Designing a minibinder against a Yersinia tRNA methyltransferase

A phenylalanine on a strand of the target offers its ring to an incoming binder, between a neighbouring strand and a helix that carries a leucine. The target is tRNA1(Val) (adenine(37)-N6)-methyltransferase from Yersinia pseudotuberculosis serotype O:3, and the binder has 67 residues. Every structure and outcome here is computed, not measured.

Target sequence: MVTNVGEQLKKQPVLRGGGFTFKQFFVAHDRCAMKVGTDGVLLGAWVPVLHARRVLDIGCGSGLIALMIAQRSLPQVQIDGVELEPAAAQQASSNVELSPWAERIHIHQQDIHQFAENHPHQYDLIVSNPPYFAPAIACRDEARDTARYTGSLTHDTLLNCAEKLITEDGMFCVVLPHELGIEFARLAGQQGWFVRCQVDIRDRPGKPLHRMLLTLSRQAGETVYQHLALRQSEGVYSPEFCQLISDFYLNY

Starting binder: DDDDKWKRKRIYVKKGGKSYVAQLALRKKIAMVNLYDLDTGKGLFFEFEDVDEDFTEEDIKELIKLL

Modelled complex:
Amino acid sequence: MVTNVGEQLKKQPVLRGGGFTFKQFFVAHDRCAMKVGTDGVLLGAWVPVLHARRVLDIGCGSGLIALMIAQRSLPQVQIDGVELEPAAAQQASSNVELSPWAERIHIHQQDIHQFAENHPHQYDLIVSNPPYFAPAIACRDEARDTARYTGSLTHDTLLNCAEKLITEDGMFCVVLPHELGIEFARLAGQQGWFVRCQVDIRDRPGKPLHRMLLTLSRQAGETVYQHLALRQSEGVYSPEFCQLISDFYLNY
Amino acid sequence: DDDDKWKRKRIYVKKGGKSYVAQLALRKKIAMVNLYDLDTGKGLFFEFEDVDEDFTEEDIKELIKLL
Repeated sequence: MVTNVGEQLKKQPVLRGGGFTFKQFFVAHDRCAMKVGTDGVLLGAWVPVLHARRVLDIGCGSGLIALMIAQRSLPQVQIDGVELEPAAAQQASSNVELSPWAERIHIHQQDIHQFAENHPHQYDLIVSNPPYFAPAIACRDEARDTARYTGSLTHDTLLNCAEKLITEDGMFCVVLPHELGIEFARLAGQQGWFVRCQVDIRDRPGKPLHRMLLTLSRQAGETVYQHLALRQSEGVYSPEFCQLISDFYLNY
Repeated sequence: DDDDKWKRKRIYVKKGGKSYVAQLALRKKIAMVNLYDLDTGKGLFFEFEDVDEDFTEEDIKELIKLL
């Protein structure tokens, strides 16, 4: 509904929507199924960007993680986001075009299987905050048709696509609920991936682990295990989480 | 060819002791604007059609009323 304030404007908007404000950029997410949340922020703030040159965000949604990586990376770093849902891809594109890094982030409305066929082994950093779905396919026929037409991802197909896209020395990083992260790491091992870093995450001391960050590689090596509590107490972010988000969240 | 590229700019506005940022992109008379208050975090995304003139600071001050 248009308000009477609109009658006083020299320029009348045809659309307006909400989002989430960061220190350097805004993410509109009113047309996305997934709004800006802690999982995306964790992944975007945490992934290793120091040596990245070509970055891929699989299922980029609103473009949140791609934008965060752009803020953290050198000006020559190129970032692609792939998103199948038309409204989300359009909103990601708008968020990118309005950001300080529009020239080096590219959003593709495309099926990730098709994207992988056209971009073999081109990315040295791949990130994904995948939607949760059961480790097993919900039903055989729907999963097969969905993978072919809509690009719904199982963990197995995500790992397969990432393998086709990643460079020999590249890193593949994900955020997942903790118990699903354990199973994802097991599946990844079955497909020739090695866990190089695992961060176990809890809300605060005394609470159960509820999230996991993983860095995967095609190259064997030692696994670094780390822990993170988001808060030191109820309502108070921990120093470690503040360090991750201080360049992003207002007032931190 | 130049009409096919987004022309971007940022306008910083102070109003009532608060700081605002408008991030703008214009292409083929379509304009997109992210407008946000750096103190409170309130923000909105706007889209405009049939834009014949660039946005001024005064245009942004009018949009701030909608936050």

Each round mutates the binder and compares the variant with the current lead, initially the starting design.

1. Binder V33, on the third strand, grazes target L98, while L66, on the helix, grazes target L9 and R16. Is predicted binding preserved, improved or reduced following V33T and L66E? Prediction: improved, and both mutations are carried forward. T33 still only grazes L98, but E66 forms a salt bridge with R16. Pairing these charges is the likely benefit, although neither mutation is tested alone.

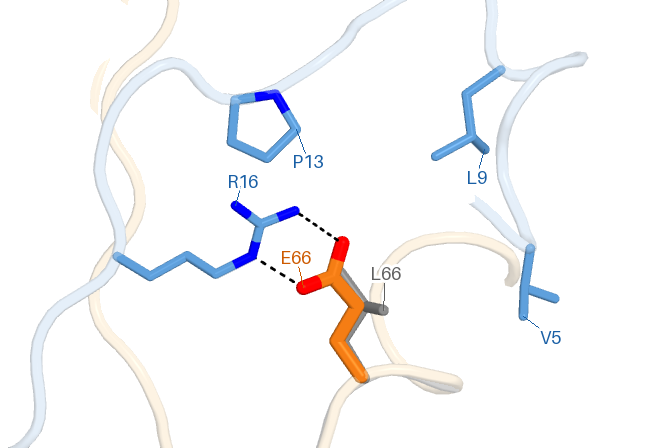
L66E near target V5, L9, P13 and R16, with the old side chain gray, the new one orange and target residues blue. The close-ups each come from a single predicted structure, whose polar contacts are dashed; some don't hold up in repeat predictions, and the text doesn't count them.

2. Binder T33 brushes target L98, and Y36, on the same strand, rests against target T21 and F26. How does the T33V, Y36S variant compare with the current lead in predicted affinity? Prediction: it falls far short. The model cannot place it reliably. Valine was already at position 33 in the starting design, so losing the aromatic ring at 36 is the likelier cause.

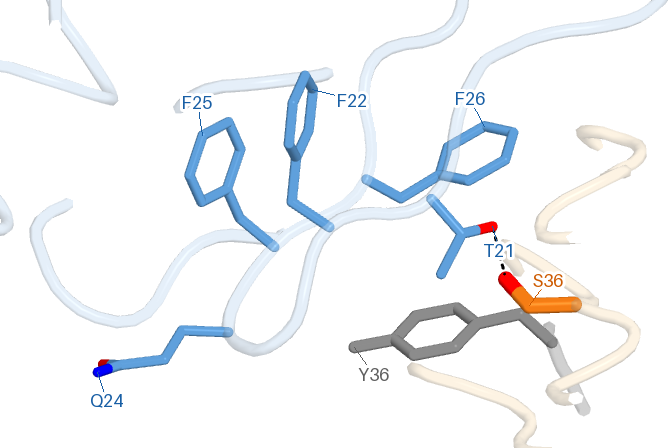
Y36S near target T21, F25 and F26.

3. Binder Y36 lies against target T21 and F26, and L44, on the fourth strand, skims target G17, G18 and F26. Would the Y36L, L44V variant be expected to bind less well than the current lead? Prediction: yes, much less well. No dependable complex emerges. Leucine may be a poor substitute for a flat ring, but the shorter side chain at 44 could also be responsible.

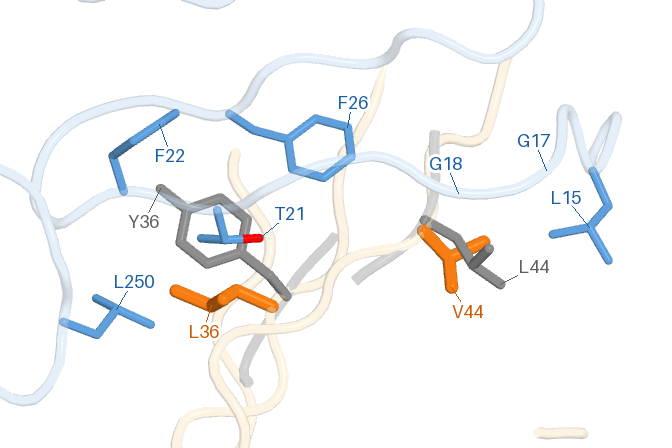
Y36L and L44V near target G17, G18, T21 and F26.

4. Binder F45, on the fourth strand, nestles among target L15, G17, A28, S94 and L98 and shares a backbone hydrogen bond with G17. What verdict does F45Q earn? Prediction: unfavourable; binding goes down sharply. The binder's placement becomes uncertain. A flexible, polar glutamine probably fills this largely nonpolar pocket less well than a phenyl ring.

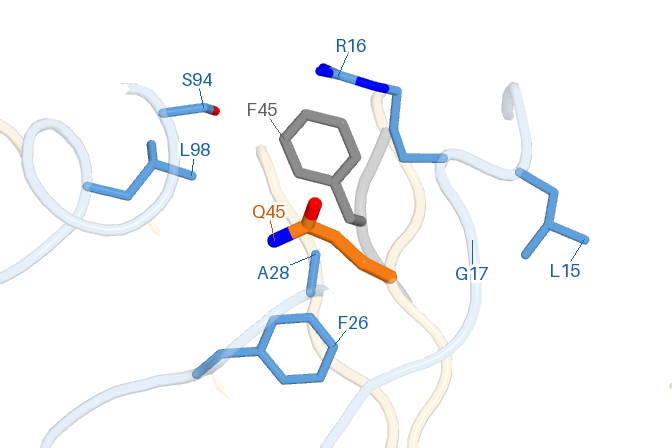
F45Q near target L15, G17, A28, S94 and L98.

5. Binder E62, on the helix, leans against target L9. For someone deciding whether to order E62A, is it expected to bind better or worse than the current lead? Prediction: worse; binding drops steeply. The model finds no convincing arrangement. Alanine may be too short to reach L9, though that contact hardly explains so large a loss.

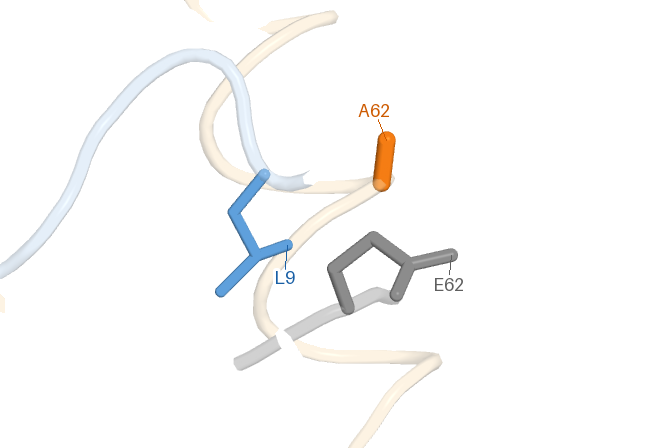
E62A near target L9, with the variant laid onto the earlier design's pose.

6. Binder L24, on the second strand, grazes target L98, and E62 contacts target L9. Is predicted binding preserved, improved or reduced following L24Y and E62M? Prediction: greatly reduced. The variant has no reliable docking position. Both replacements tried at 62 remove a negative charge, which may matter, but the bulky tyrosine at 24 is another suspect.

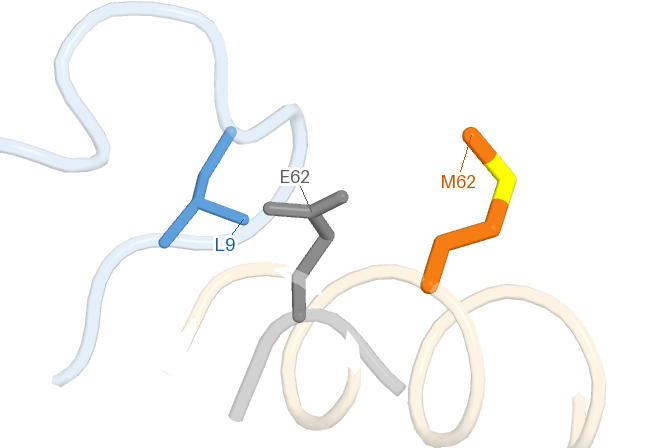
E62M near target L9, with the variant overlaid on the earlier design's pose.

7. Binder E47, on the fourth strand, pairs its backbone with target V14 and L15 and touches L15. D59, on the helix, forms a salt bridge with target K11. How does the E47Y, D59L variant compare in predicted affinity? Prediction: it matches the current lead closely and is not adopted. Y47 keeps the backbone pairing and adds contact with V14, while L59 trades K11 for target L9. The backbone bond to K11 passes from binder D54 to D50. Gains and losses plausibly cancel.

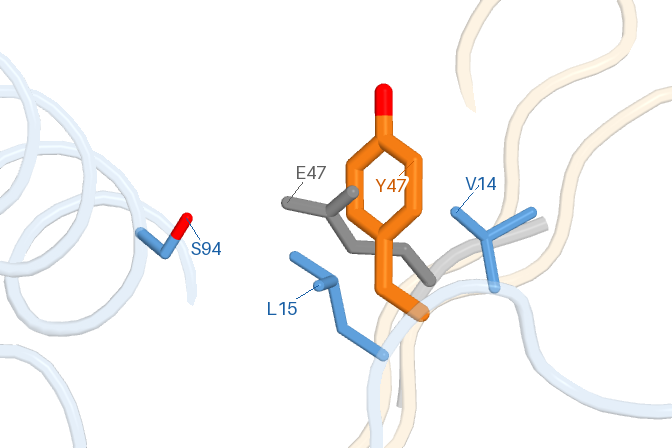
E47Y near target V14, L15 and S94.

8. Binder T33 lightly touches target L98, and K42, on the fourth strand, lightly touches target T21. Would the T33D, K42T variant be expected to bind less well than the current lead? Prediction: yes, far less well. Its position on the target is unresolved. Such faint contacts do not explain this; aspartate, which suits strands poorly, may disturb the binder's own sheet.

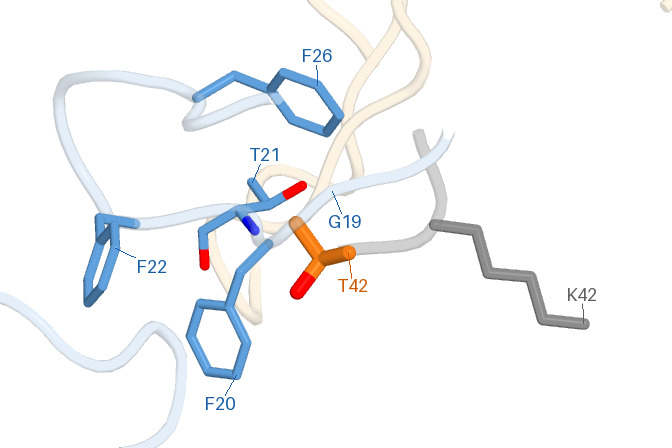
K42T near target T21, F22 and F26, with the variant laid onto the earlier design's pose.

9. Binder Y36 meets target T21 and F26, and T40, in a loop, brushes target L250. What verdict do Y36F and T40S earn together? Prediction: unfavourable; binding goes down a long way. The model settles on no trustworthy complex. One mutation removes just a hydroxyl and the other just a methyl group, and the contacts do not reveal which matters.

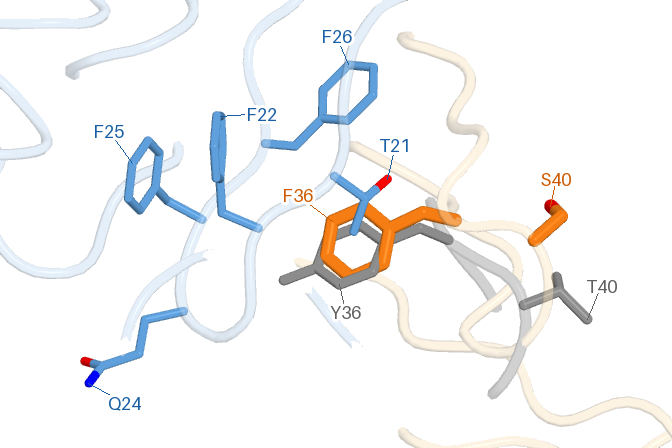
Y36F and T40S near target T21, F25 and F26.

10. Binder L44 skims target G17, G18 and F26, and E53, in a loop, skims target K11. Before ordering the L44K, E53D variant, should one expect better or worse binding? Prediction: better; binding improves, and this becomes the current lead. Both new side chains remain marginal to the interface. Elsewhere, binder Q23 gains contact with target L98, M32 meets target E97, and N34 hydrogen-bonds to the backbone of target F26. The benefit seems to come from a closer fit of the sheet and cannot be assigned to either mutation.

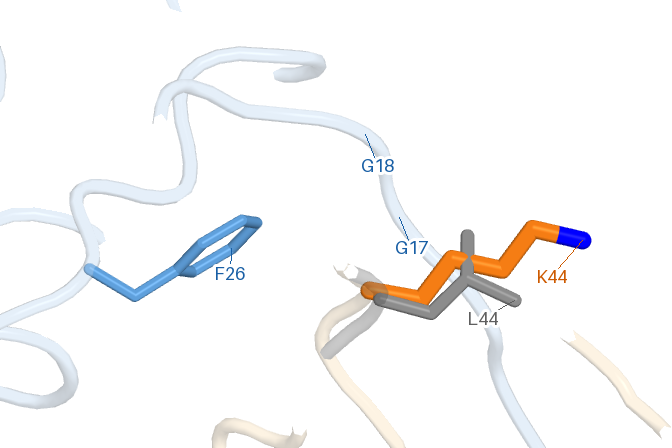
L44K near target G17, G18 and F26.

11. Binder K44 grazes target G17 and F26, and E66 makes the salt bridge with target R16. Is predicted binding preserved, improved or reduced following K44I and E66Q? Prediction: strongly reduced. Q66 holds R16 by a hydrogen bond only, and I44 stays peripheral. Binder M32, Y36 and F45 lose contact with target E97, F25 and G17, respectively. Losing the charge pair is a plausible cause, though isoleucine may contribute.

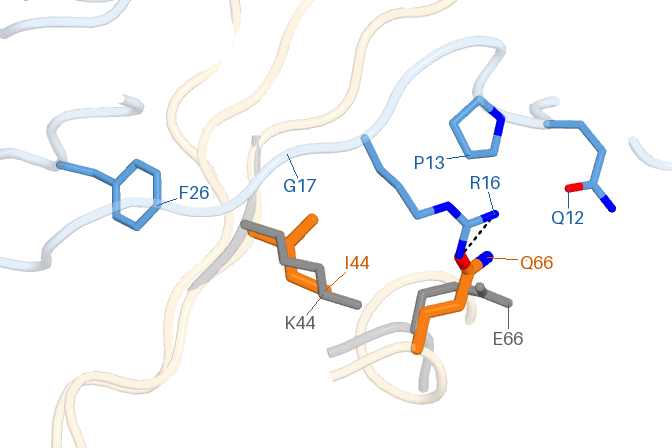
E66Q and K44I near target R16, G17 and F26.

12. Binder F45 sits among target G17, A28, S94 and L98, and F48, on the same strand, covers target K11, Q12 and P13. How does the F45I, F48E variant compare in predicted affinity? Prediction: it falls far short of the current lead. No credible binding mode appears. Removing both rings probably strips away much of the strand's packing, but their shares cannot be separated.

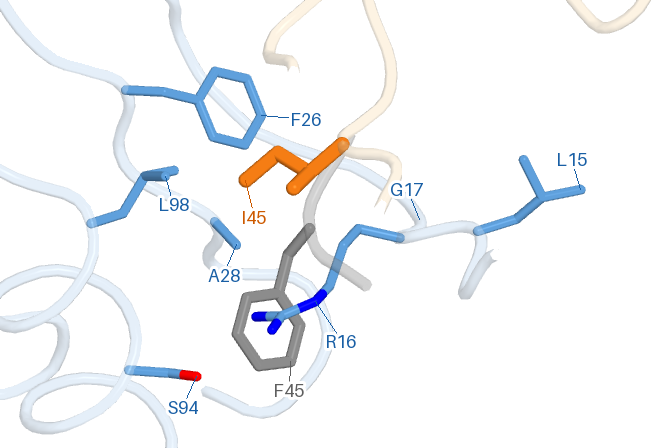
F45I near target L15, A28, S94 and L98.

13. Binder S19, on the second strand, has no lasting contact with the target. Would S19T be expected to bind less well than the current lead? Prediction: no, about as well, and the lead stands. T19 also stays clear of the target, so its extra methyl group presumably has little to affect.

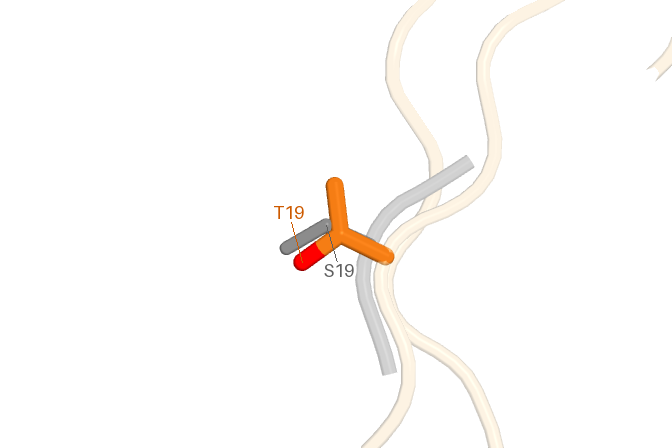
S19T, with no target residue close enough to be drawn.

14. Binder E47 touches target V14 and L15 and hydrogen-bonds to their backbone. What verdict does E47R earn? Prediction: unfavourable; binding goes down markedly. The backbone pairing survives, but packing against V14 does not. Binder Q23 and N34 lose their hydrogen bonds to target Q24 and F26, although binder R8 gains one to target E97. Since neutral tyrosine was tolerated alongside D59L, a positive charge may be unwelcome against a target segment bearing K11 and R16.

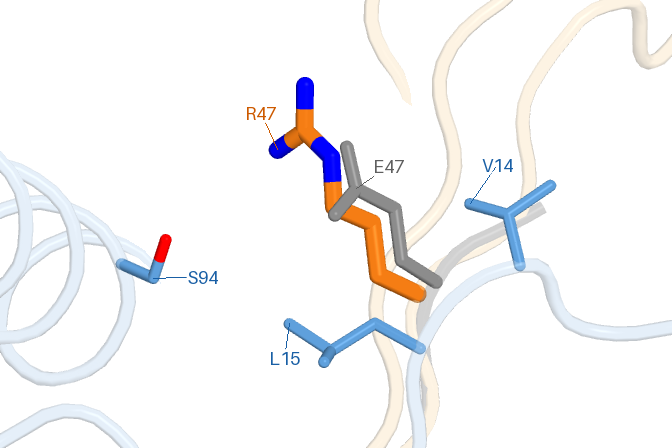
E47R near target V14, L15 and S94.

15. Binder Y36 now lies against target T21, F25 and F26. For someone ordering Y36F alone, is it expected to bind better or worse than the current lead? Prediction: better; binding improves, and F36 is carried forward. It touches the same residues, suggesting that this patch favours the ring without the polar hydroxyl. That casts suspicion on T40S in round 9, although the lead has also changed since then.

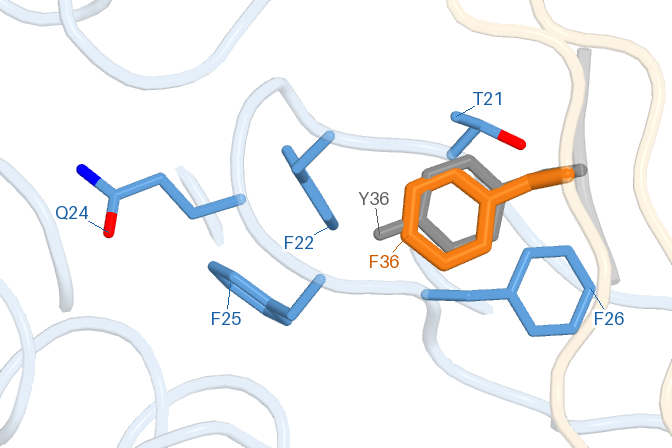
Y36F near target T21, F25 and F26.

16. Binder F45 occupies the pocket formed by target L15, G17, A28, S94 and L98. Is predicted binding preserved, improved or reduced following F45Q in the current lead? Prediction: reduced, though less severely than in round 4. Q45 keeps the backbone bond to G17, touches target F26, A28 and L98, and hydrogen-bonds to target N95, but leaves L15 and S94. The binder contacts gained in round 10 also disappear. The new hydrogen bond apparently cannot repay the lost packing.

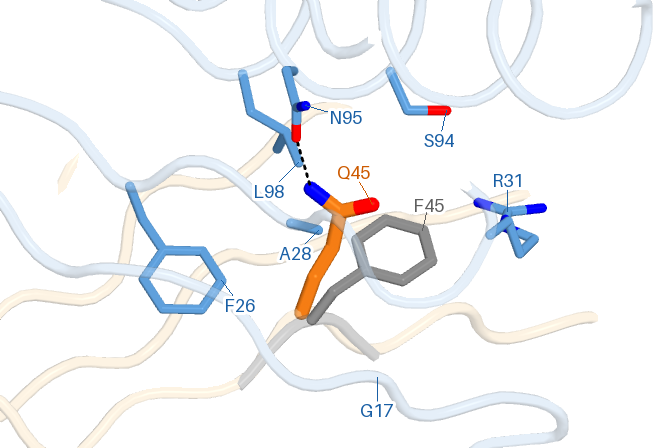
F45Q near target F26, A28, N95 and L98.

17. Binder N34, on the third strand, touches target F26 and L98 and hydrogen-bonds to the F26 backbone, while E66 pairs with target R16. How does the N34Q, E66Q variant compare in predicted affinity? Prediction: it falls far short of the current lead. Q34 keeps those contacts and adds a hydrogen bond to target N95, while Q66 again reduces the salt bridge to a hydrogen bond. Binder Q23 loses target Q24 and L98, and F36 loses target F25. E66Q is shared with round 11, which implicates it without isolating it.

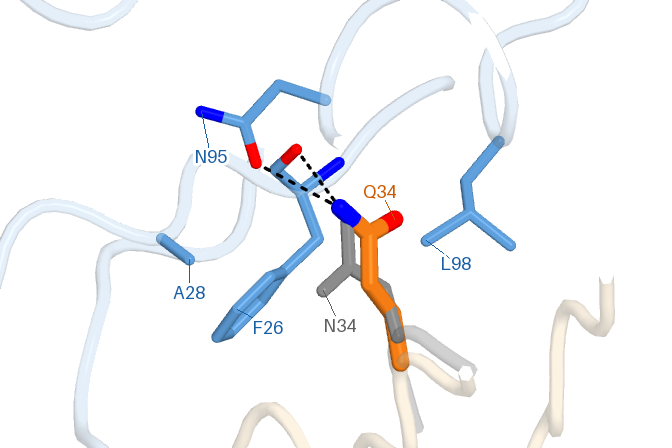
N34Q near target F26, A28, N95 and L98.

18. Binder L24 makes only glancing contact with target L98. Would L24N be expected to bind less well than the current lead? Prediction: yes, much less well. N24 still grazes L98, but binder Q23 and M32 lose contact with target L98 and E97. Target R16 exchanges its contact with binder F46 for a salt bridge with binder E47. Leucine may support the binder's own fold, an inference also compatible with round 6.

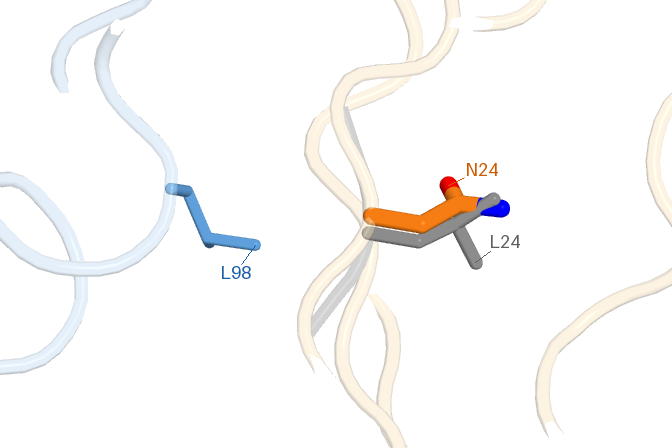
L24N near target L98.

The best design comes from round 15 and carries V33T, Y36F, L44K, E53D and L66E. Its interface is modelled with confidence, and it is predicted to bind far better than the starting design.

Final binder: DDDDKWKRKRIYVKKGGKSYVAQLALRKKIAMTNLFDLDTGKGKFFEFEDVDDDFTEEDIKELIKEL

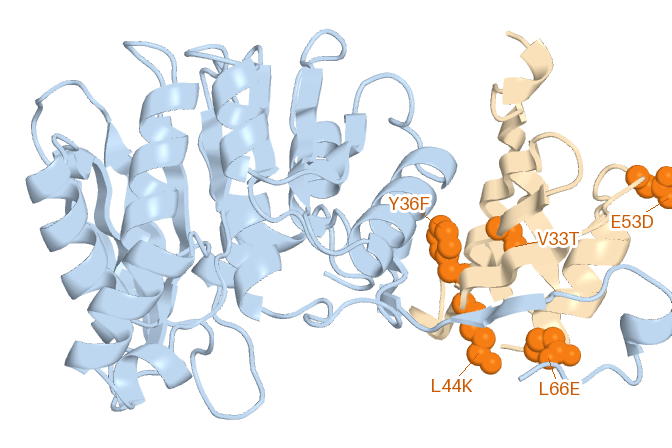
The whole final complex, with the target pale blue, the binder pale orange and side chains that differ from the start as orange spheres.

The predictions favour a binder whose fourth strand pairs its backbone with target V14, L15 and G17, supported by aromatic side chains. They favour phenylalanine at binder position 45, in the pocket lined by target L15, A28 and L98, and at 36, against target T21, F25 and F26. Binder F46 and F48 cover the region around target P13, though neither is tested alone. Complementary charges border this core: an acid at binder 66 for target R16, D59 for target K11, and R8 for target E97 and E103. The D59 pairing appears replaceable, at least alongside E47Y.

The predictions also favour keeping binder L24 and E62, despite their sparse contacts. They disfavour glutamine at 45 and arginine at 47 and, on evidence from paired mutations only, a nonaromatic residue at 36 or a neutral glutamine at 66. Extra hydrogen bonds to target N95 do not rescue variants that give up packing or a salt bridge.